The target is a beta/gamma crystallin 'Greek key' domain-containing protein from Aspergillus.

Target sequence: MVRLAHAFVSLLGLSPFAMAQTIPQVTLWKDMYYEGDSVQVPADNHCHALSEFQPDLTRQVSSIQIPDGIQCYLTEWECLGIIDDADTKIIGSPGISSLYNVDFNNKLVNIACLTPA

Starting binder sequence: NYMEKKREKAIESGLIRFNVALLTMLKEYGVEDKEKKKKVAEKKIEFRNEFEERVNKIETEKELKKYQKKAEKEAKELLEKLIEEVQQ

Every structure here, and every verdict on whether a swap strengthens, weakens or preserves binding, comes from computation rather than measurement.

Q: We need a binder at least as good as the starting design. Is Asn49Glu predicted to clear that bar?

A: Yes, and to surpass it. Position 49, in the binder's second helix, makes no lasting contact with the target as either Asn or Glu, so the contacts do not explain the gain. We carry Glu49 forward.

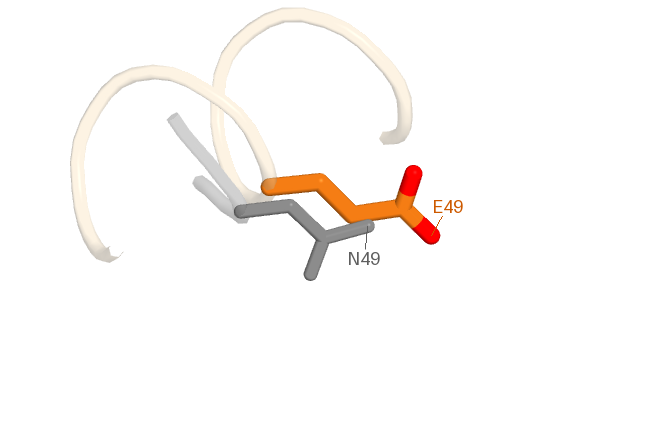
Asn49Glu, with no target residue near enough to draw; close-ups show the old side chain in gray, the new in orange and target residues in blue. In every panel, a dashed line is a polar contact in that particular model; the text counts only contacts that most of the models share.

Q: Is Lys9Ala likely to gain or lose affinity against the best design so far?

A: Likely neither. Lys9, in the first helix, rests against the target's His46, which the short Ala hardly reaches. The binder's Ile16 also loses the target's Cys79, and its Asn19 and Leu22 lose Ile83. These contacts appear dispensable here. Lys9 stays.

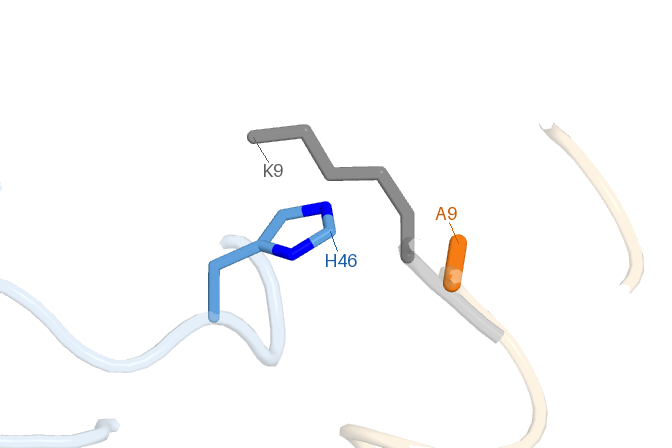
Lys9Ala beside the target's His46.

Q: Would Ser13Thr be expected to raise or lower binding?

A: Neither; it would likely leave binding unchanged. Ser13, in the first helix, lies against the target's loop residue Asn45, while Thr hydrogen-bonds to that residue's backbone. One small hydroxyl side chain seems to serve as well as the other, and we keep Ser.

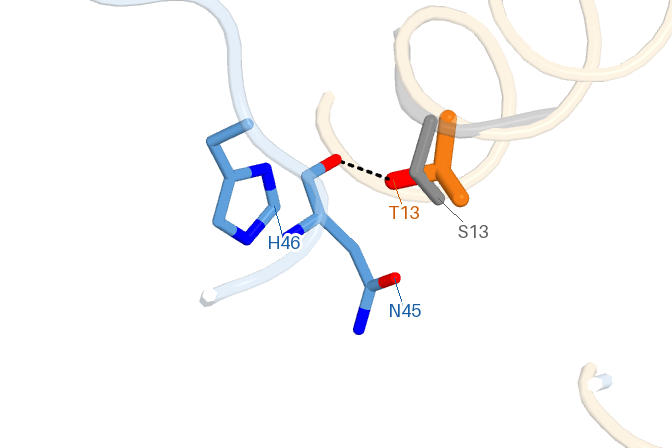
Ser13Thr with the target's Asn45 and His46.

Q: Does Arg17Val make this a better binder in the model?

A: No, a far worse one. From the first helix, Arg17 hydrogen-bonds to the target's Asn45 and the backbone of Thr115, and lies along Leu114. Val only grazes Leu114, and the binder's Ile16 loses the target's Cys79. Val has neither the reach nor the hydrogen-bond donors to bridge two loops, which probably explains the drop. Arg17 stays.

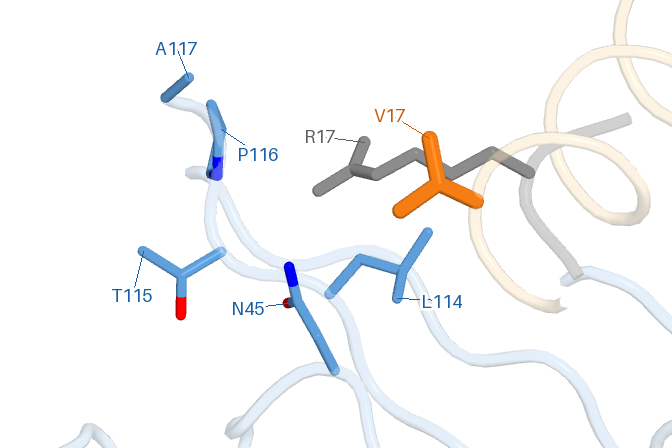
Arg17Val with the target's Asn45, Leu114 and Thr115.

Q: Is Lys9Phe + Glu12Arg + Glu72His predicted to be at least as good as the best design so far?

A: No, it falls far short. Before the swaps, Lys9 touches the target's His46, Glu12 in the same helix hydrogen-bonds to His46 and the backbone of Cys47, and Glu72 in the third helix brushes Ala117. Afterwards the binder cannot be placed reliably, so there are no new contacts to read. We cannot single out one swap, and all are dropped.

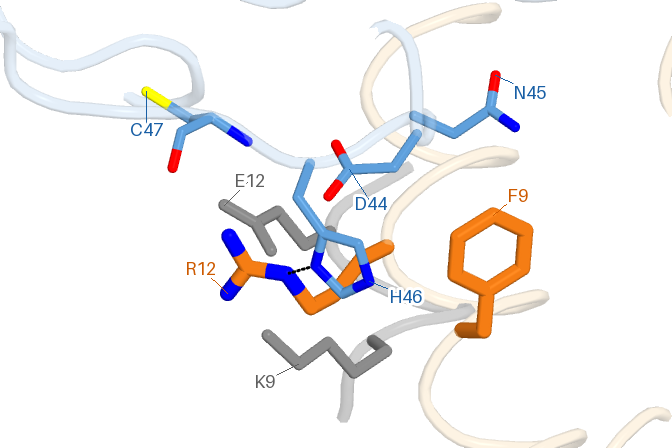
Glu12Arg and Lys9Phe near the target's Asp44, Asn45, His46 and Cys47.

Q: Is Ser13Glu likely to gain or lose affinity for the target?

A: Likely to gain. Glu sits against the target's Asn45 just as Ser does, so no new contact accounts for this. One possibility is that its negative charge steadies the binder's own Lys9 and Arg17, each a helical turn away. Glu13 joins Glu49 in the best design so far.

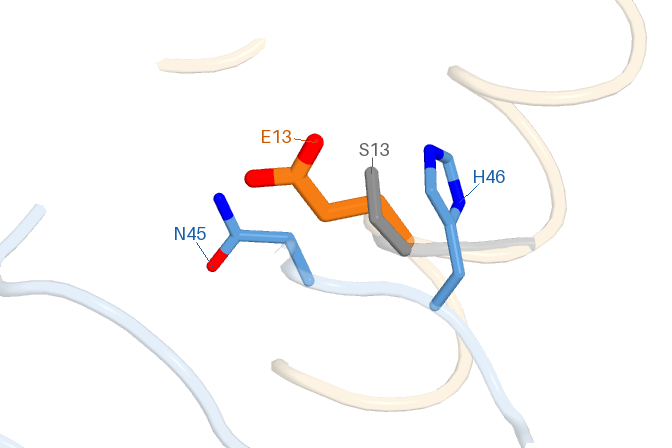
Ser13Glu with the target's Asn45 and His46.

Q: Relative to the best design so far, would Leu23Ile be expected to raise or lower binding?

A: Most likely neither. Leu23, in the first helix, nestles against the target's Ile83 and Ile90. Ile keeps only Ile90, while the binder's Glu12 picks up the target's Leu80. This hydrophobic patch seems to accept either isomer, and the swap is not adopted.

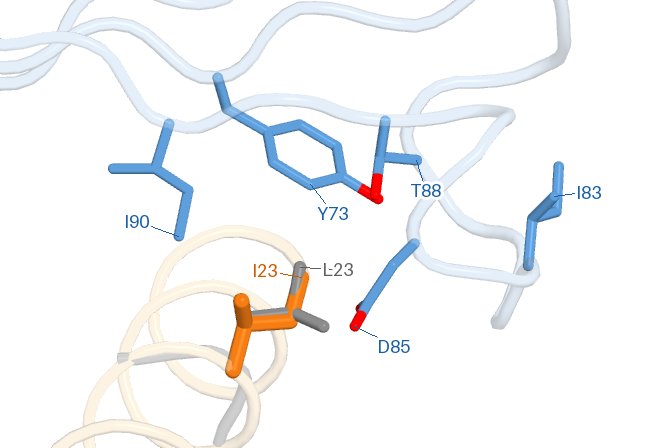
Leu23Ile with the target's Tyr73, Ile83 and Ile90.

Q: Does Glu13Arg improve predicted binding?

A: No, it makes it far worse. Arg still touches the target's Asn45. Elsewhere, the binder's Glu12 and Ile16 gain Leu80 and its Leu23 gains Asp85, while its Asn19 loses Tyr73. Charge may matter more than these shifts: Ser and Thr are level, Glu is better, and Arg puts a positive charge between the binder's Lys9 and Arg17. We keep Glu13.

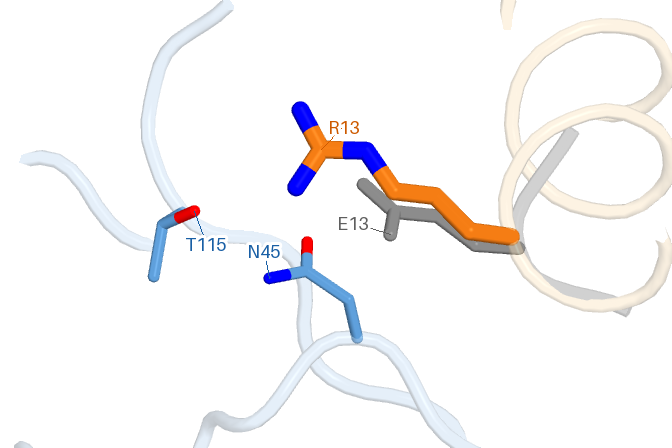
Glu13Arg with the target's Asn45 and Thr115.

Q: Is Leu23Ile + Lys44Leu + Glu72Leu predicted to meet the standard of the best design so far?

A: Yes, and to exceed it. Ile23 here holds both of the target residues that Leu does, Ile83 and Ile90. In the second helix, Lys44 hydrogen-bonds to the backbone of the target's Leu80 and Gly81, whereas Leu44 has no regular partner. Position 72 only skims Ala117 either way. The binder's Glu12 and Ile16 gain Leu80, its Arg17 gains Ala117, and its Val20 loses Leu114.

Leu23Ile alone makes no difference, so the other swaps probably contribute, though we cannot divide the credit. All three are carried forward.

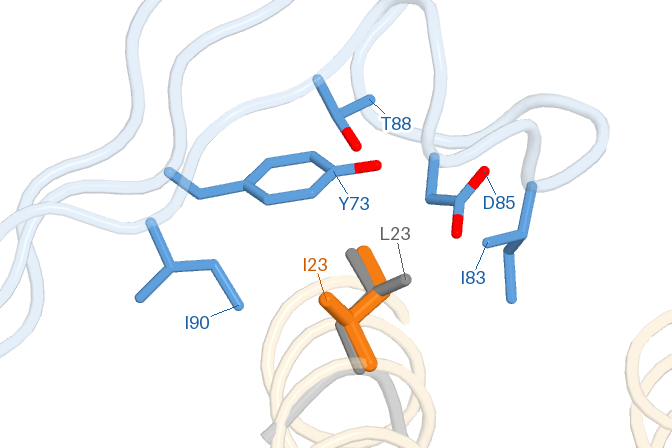
Leu23Ile with the target's Tyr73, Ile83, Asp85, Thr88 and Ile90.

Q: Is Lys62Glu likely to gain or lose affinity?

A: Likely neither; affinity probably holds. Position 62 is in the third helix, and neither side chain engages the target. Reversing a charge this far from the interface appears to matter little. Lys62 stays.

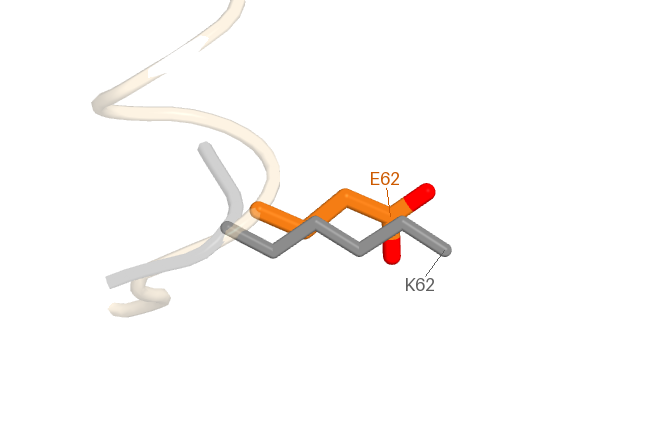
Lys62Glu, with no target residue close enough to draw.

Q: Would Lys9Arg be expected to raise or lower binding?

A: It would probably leave binding where it is. Arg, also long and positive, leans on the target's His46 as Lys does. Since Ala does about as well too, this contact seems to contribute little. We keep Lys9.

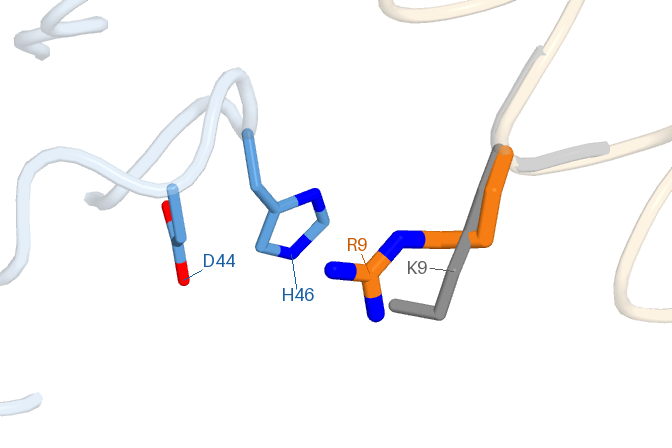
Lys9Arg with the target's Asp44 and His46.

Q: Does Leu22Glu make for a better binder, by prediction?

A: No, it is much the same. Leu22, in the first helix, only brushes the target's Ile83, and so does Glu. Trading a hydrophobic side chain for a charged one at no apparent cost suggests a position on the exposed rim. Leu22 stays.

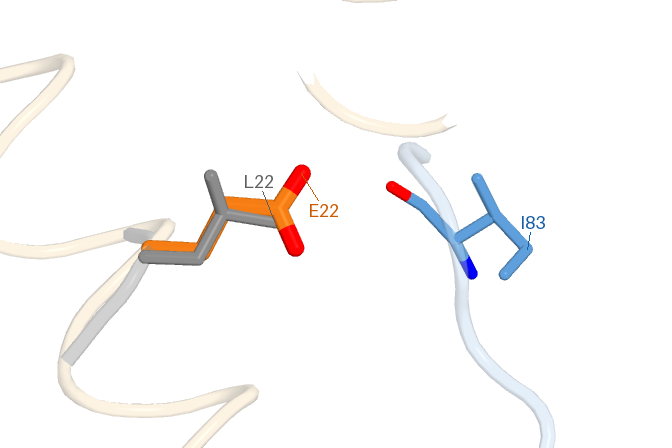
Leu22Glu beside the target's Ile83.

Q: Is Arg17Gln predicted to hold its own against the best design so far?

A: No, it falls well short, by a large margin. Arg17 hydrogen-bonds to the target's Asn45 and the Thr115 backbone, and rests on Leu114 and Ala117. Gln sustains none of this, and the binder's Ile16 loses the target's Tyr73. With Val also faring badly, neither a shorter polar side chain nor a small hydrophobic one seems able to replace Arg's long reach and charged tip. Arg17 stays.

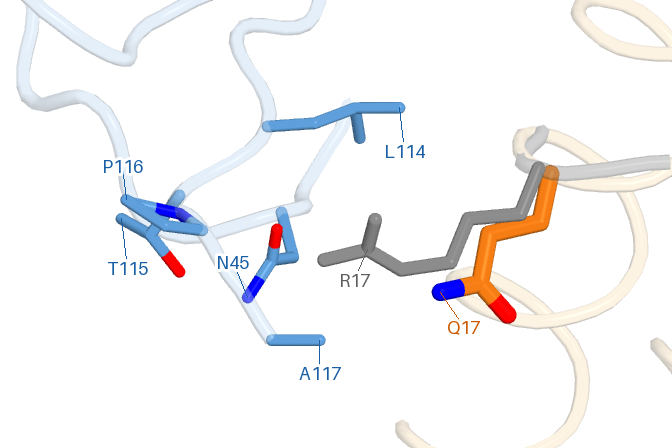
Arg17Gln with the target's Asn45, Leu114, Thr115 and Ala117.

Q: Is Arg48Phe likely to gain or lose affinity?

A: Likely to lose it. Arg48 reaches from the second helix to hydrogen-bond with the backbone of the target's Leu80. Phe has no donor to offer and finds no lasting contact, and the binder's Ile16 loses Leu80 too. The hydrogen bond may help hold that loop against the binder. We keep Arg48.

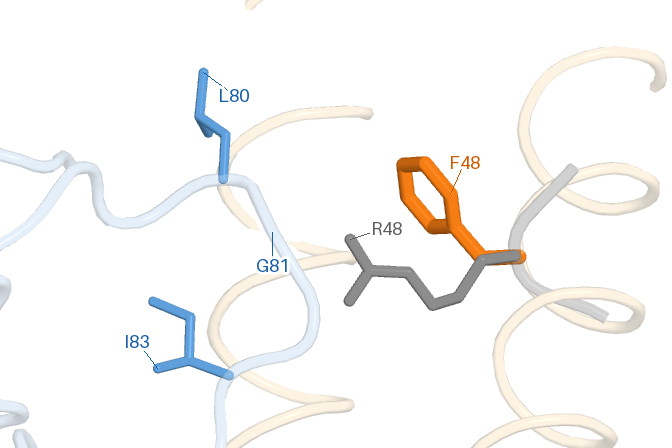
Arg48Phe with the target's Leu80, Gly81 and Ile83.

Q: Relative to the best design so far, would Glu12Arg be expected to raise or lower binding?

A: Lower it, most likely. Glu12 hydrogen-bonds to the target's His46 and the Cys47 backbone, and touches His46 and Leu80. Arg retains only Leu80. This loop appears to want a hydrogen-bond acceptor, which a carboxylate is and Arg's tip is not. The same swap may have contributed to the large drop with Lys9Phe + Glu12Arg + Glu72His. Glu12 stays.

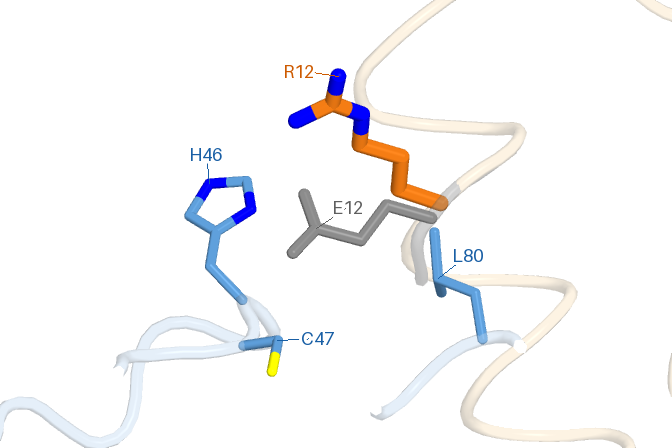
Glu12Arg with the target's His46, Cys47 and Leu80.

Q: Does Ile16Thr + Arg17Glu + Val20Ala make this a better binder in the model?

A: No, a far worse one. All three positions face the target from the first helix. Ile16 fits among the target's His46, Tyr73, Leu80, Ala112 and Leu114, Val20 covers Tyr73 and Ile90, and Arg17 links Asn45 to Thr115. After the swaps, the model finds no dependable arrangement for the complex. Less hydrophobic bulk may hurt, but the other swaps at position 17 suggest that losing Arg could suffice. None is kept.

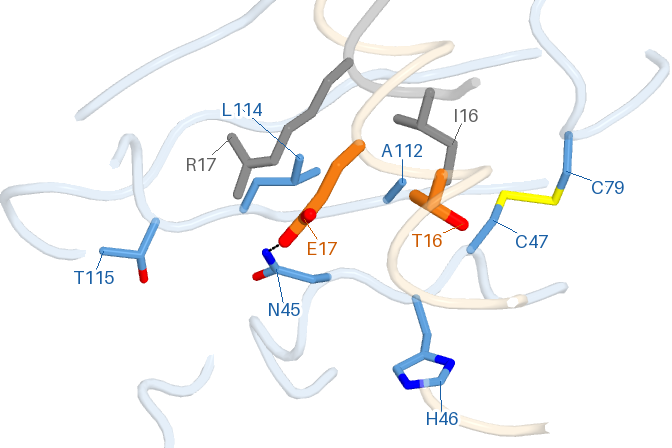
Ile16Thr and Arg17Glu with the target's Asn45, His46, Ala112, Leu114 and Thr115.

The best design overall carries Ser13Glu + Leu23Ile + Lys44Leu + Asn49Glu + Glu72Leu. It is predicted to bind far better than the starting design, and its interface is modelled with confidence.

Final binder sequence: NYMEKKREKAIEEGLIRFNVALITMLKEYGVEDKEKKKKVAEKLIEFREEFEERVNKIETEKELKKYQKKALKEAKELLEKLIEEVQQ

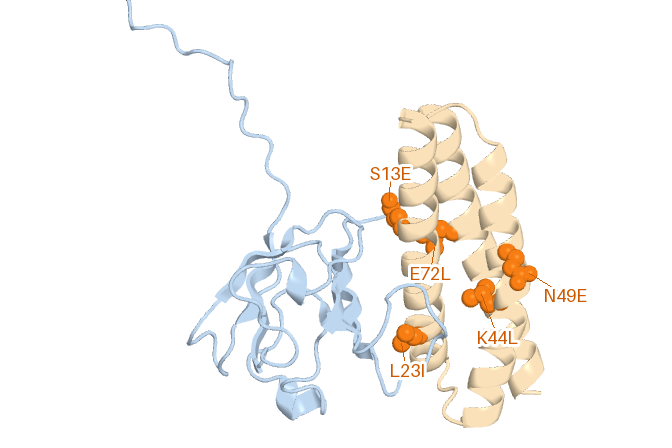
The final complex, with the target in pale blue, the binder in pale orange and side chains that differ from the start as orange spheres.

What does this target want from a binder? The predictions favor a first helix with a hydrophobic middle and polar anchors. Ile16, Val20 and Ile or Leu at 23 cover the target's Tyr73, Leu80, Ile83, Ile90, Ala112 and Leu114, although positions 16 and 20 are never swapped alone. Position 17 favors Arg, bridging the target's Asn45 and Thr115. Position 12 favors an acceptor such as Glu for His46 and the Cys47 backbone, and position 13 does best with Glu.

From the second helix, the predictions favor Arg48 as a donor to the target's Leu80 backbone. Glu49 helps without an evident contact, while Leu44 and Leu72 are supported only as part of a combination. The binder's Asn19 hydrogen-bonds to the target's Tyr73 and Cys79 backbone, and its Lys37 forms a salt bridge with Asp85, but neither is tested. Binder positions 9, 22 and 62 tolerate the single swaps tried. The predictions argue against replacing Arg17, putting Arg at 12 or 13, and trading the donor at 48 for a hydrophobic ring.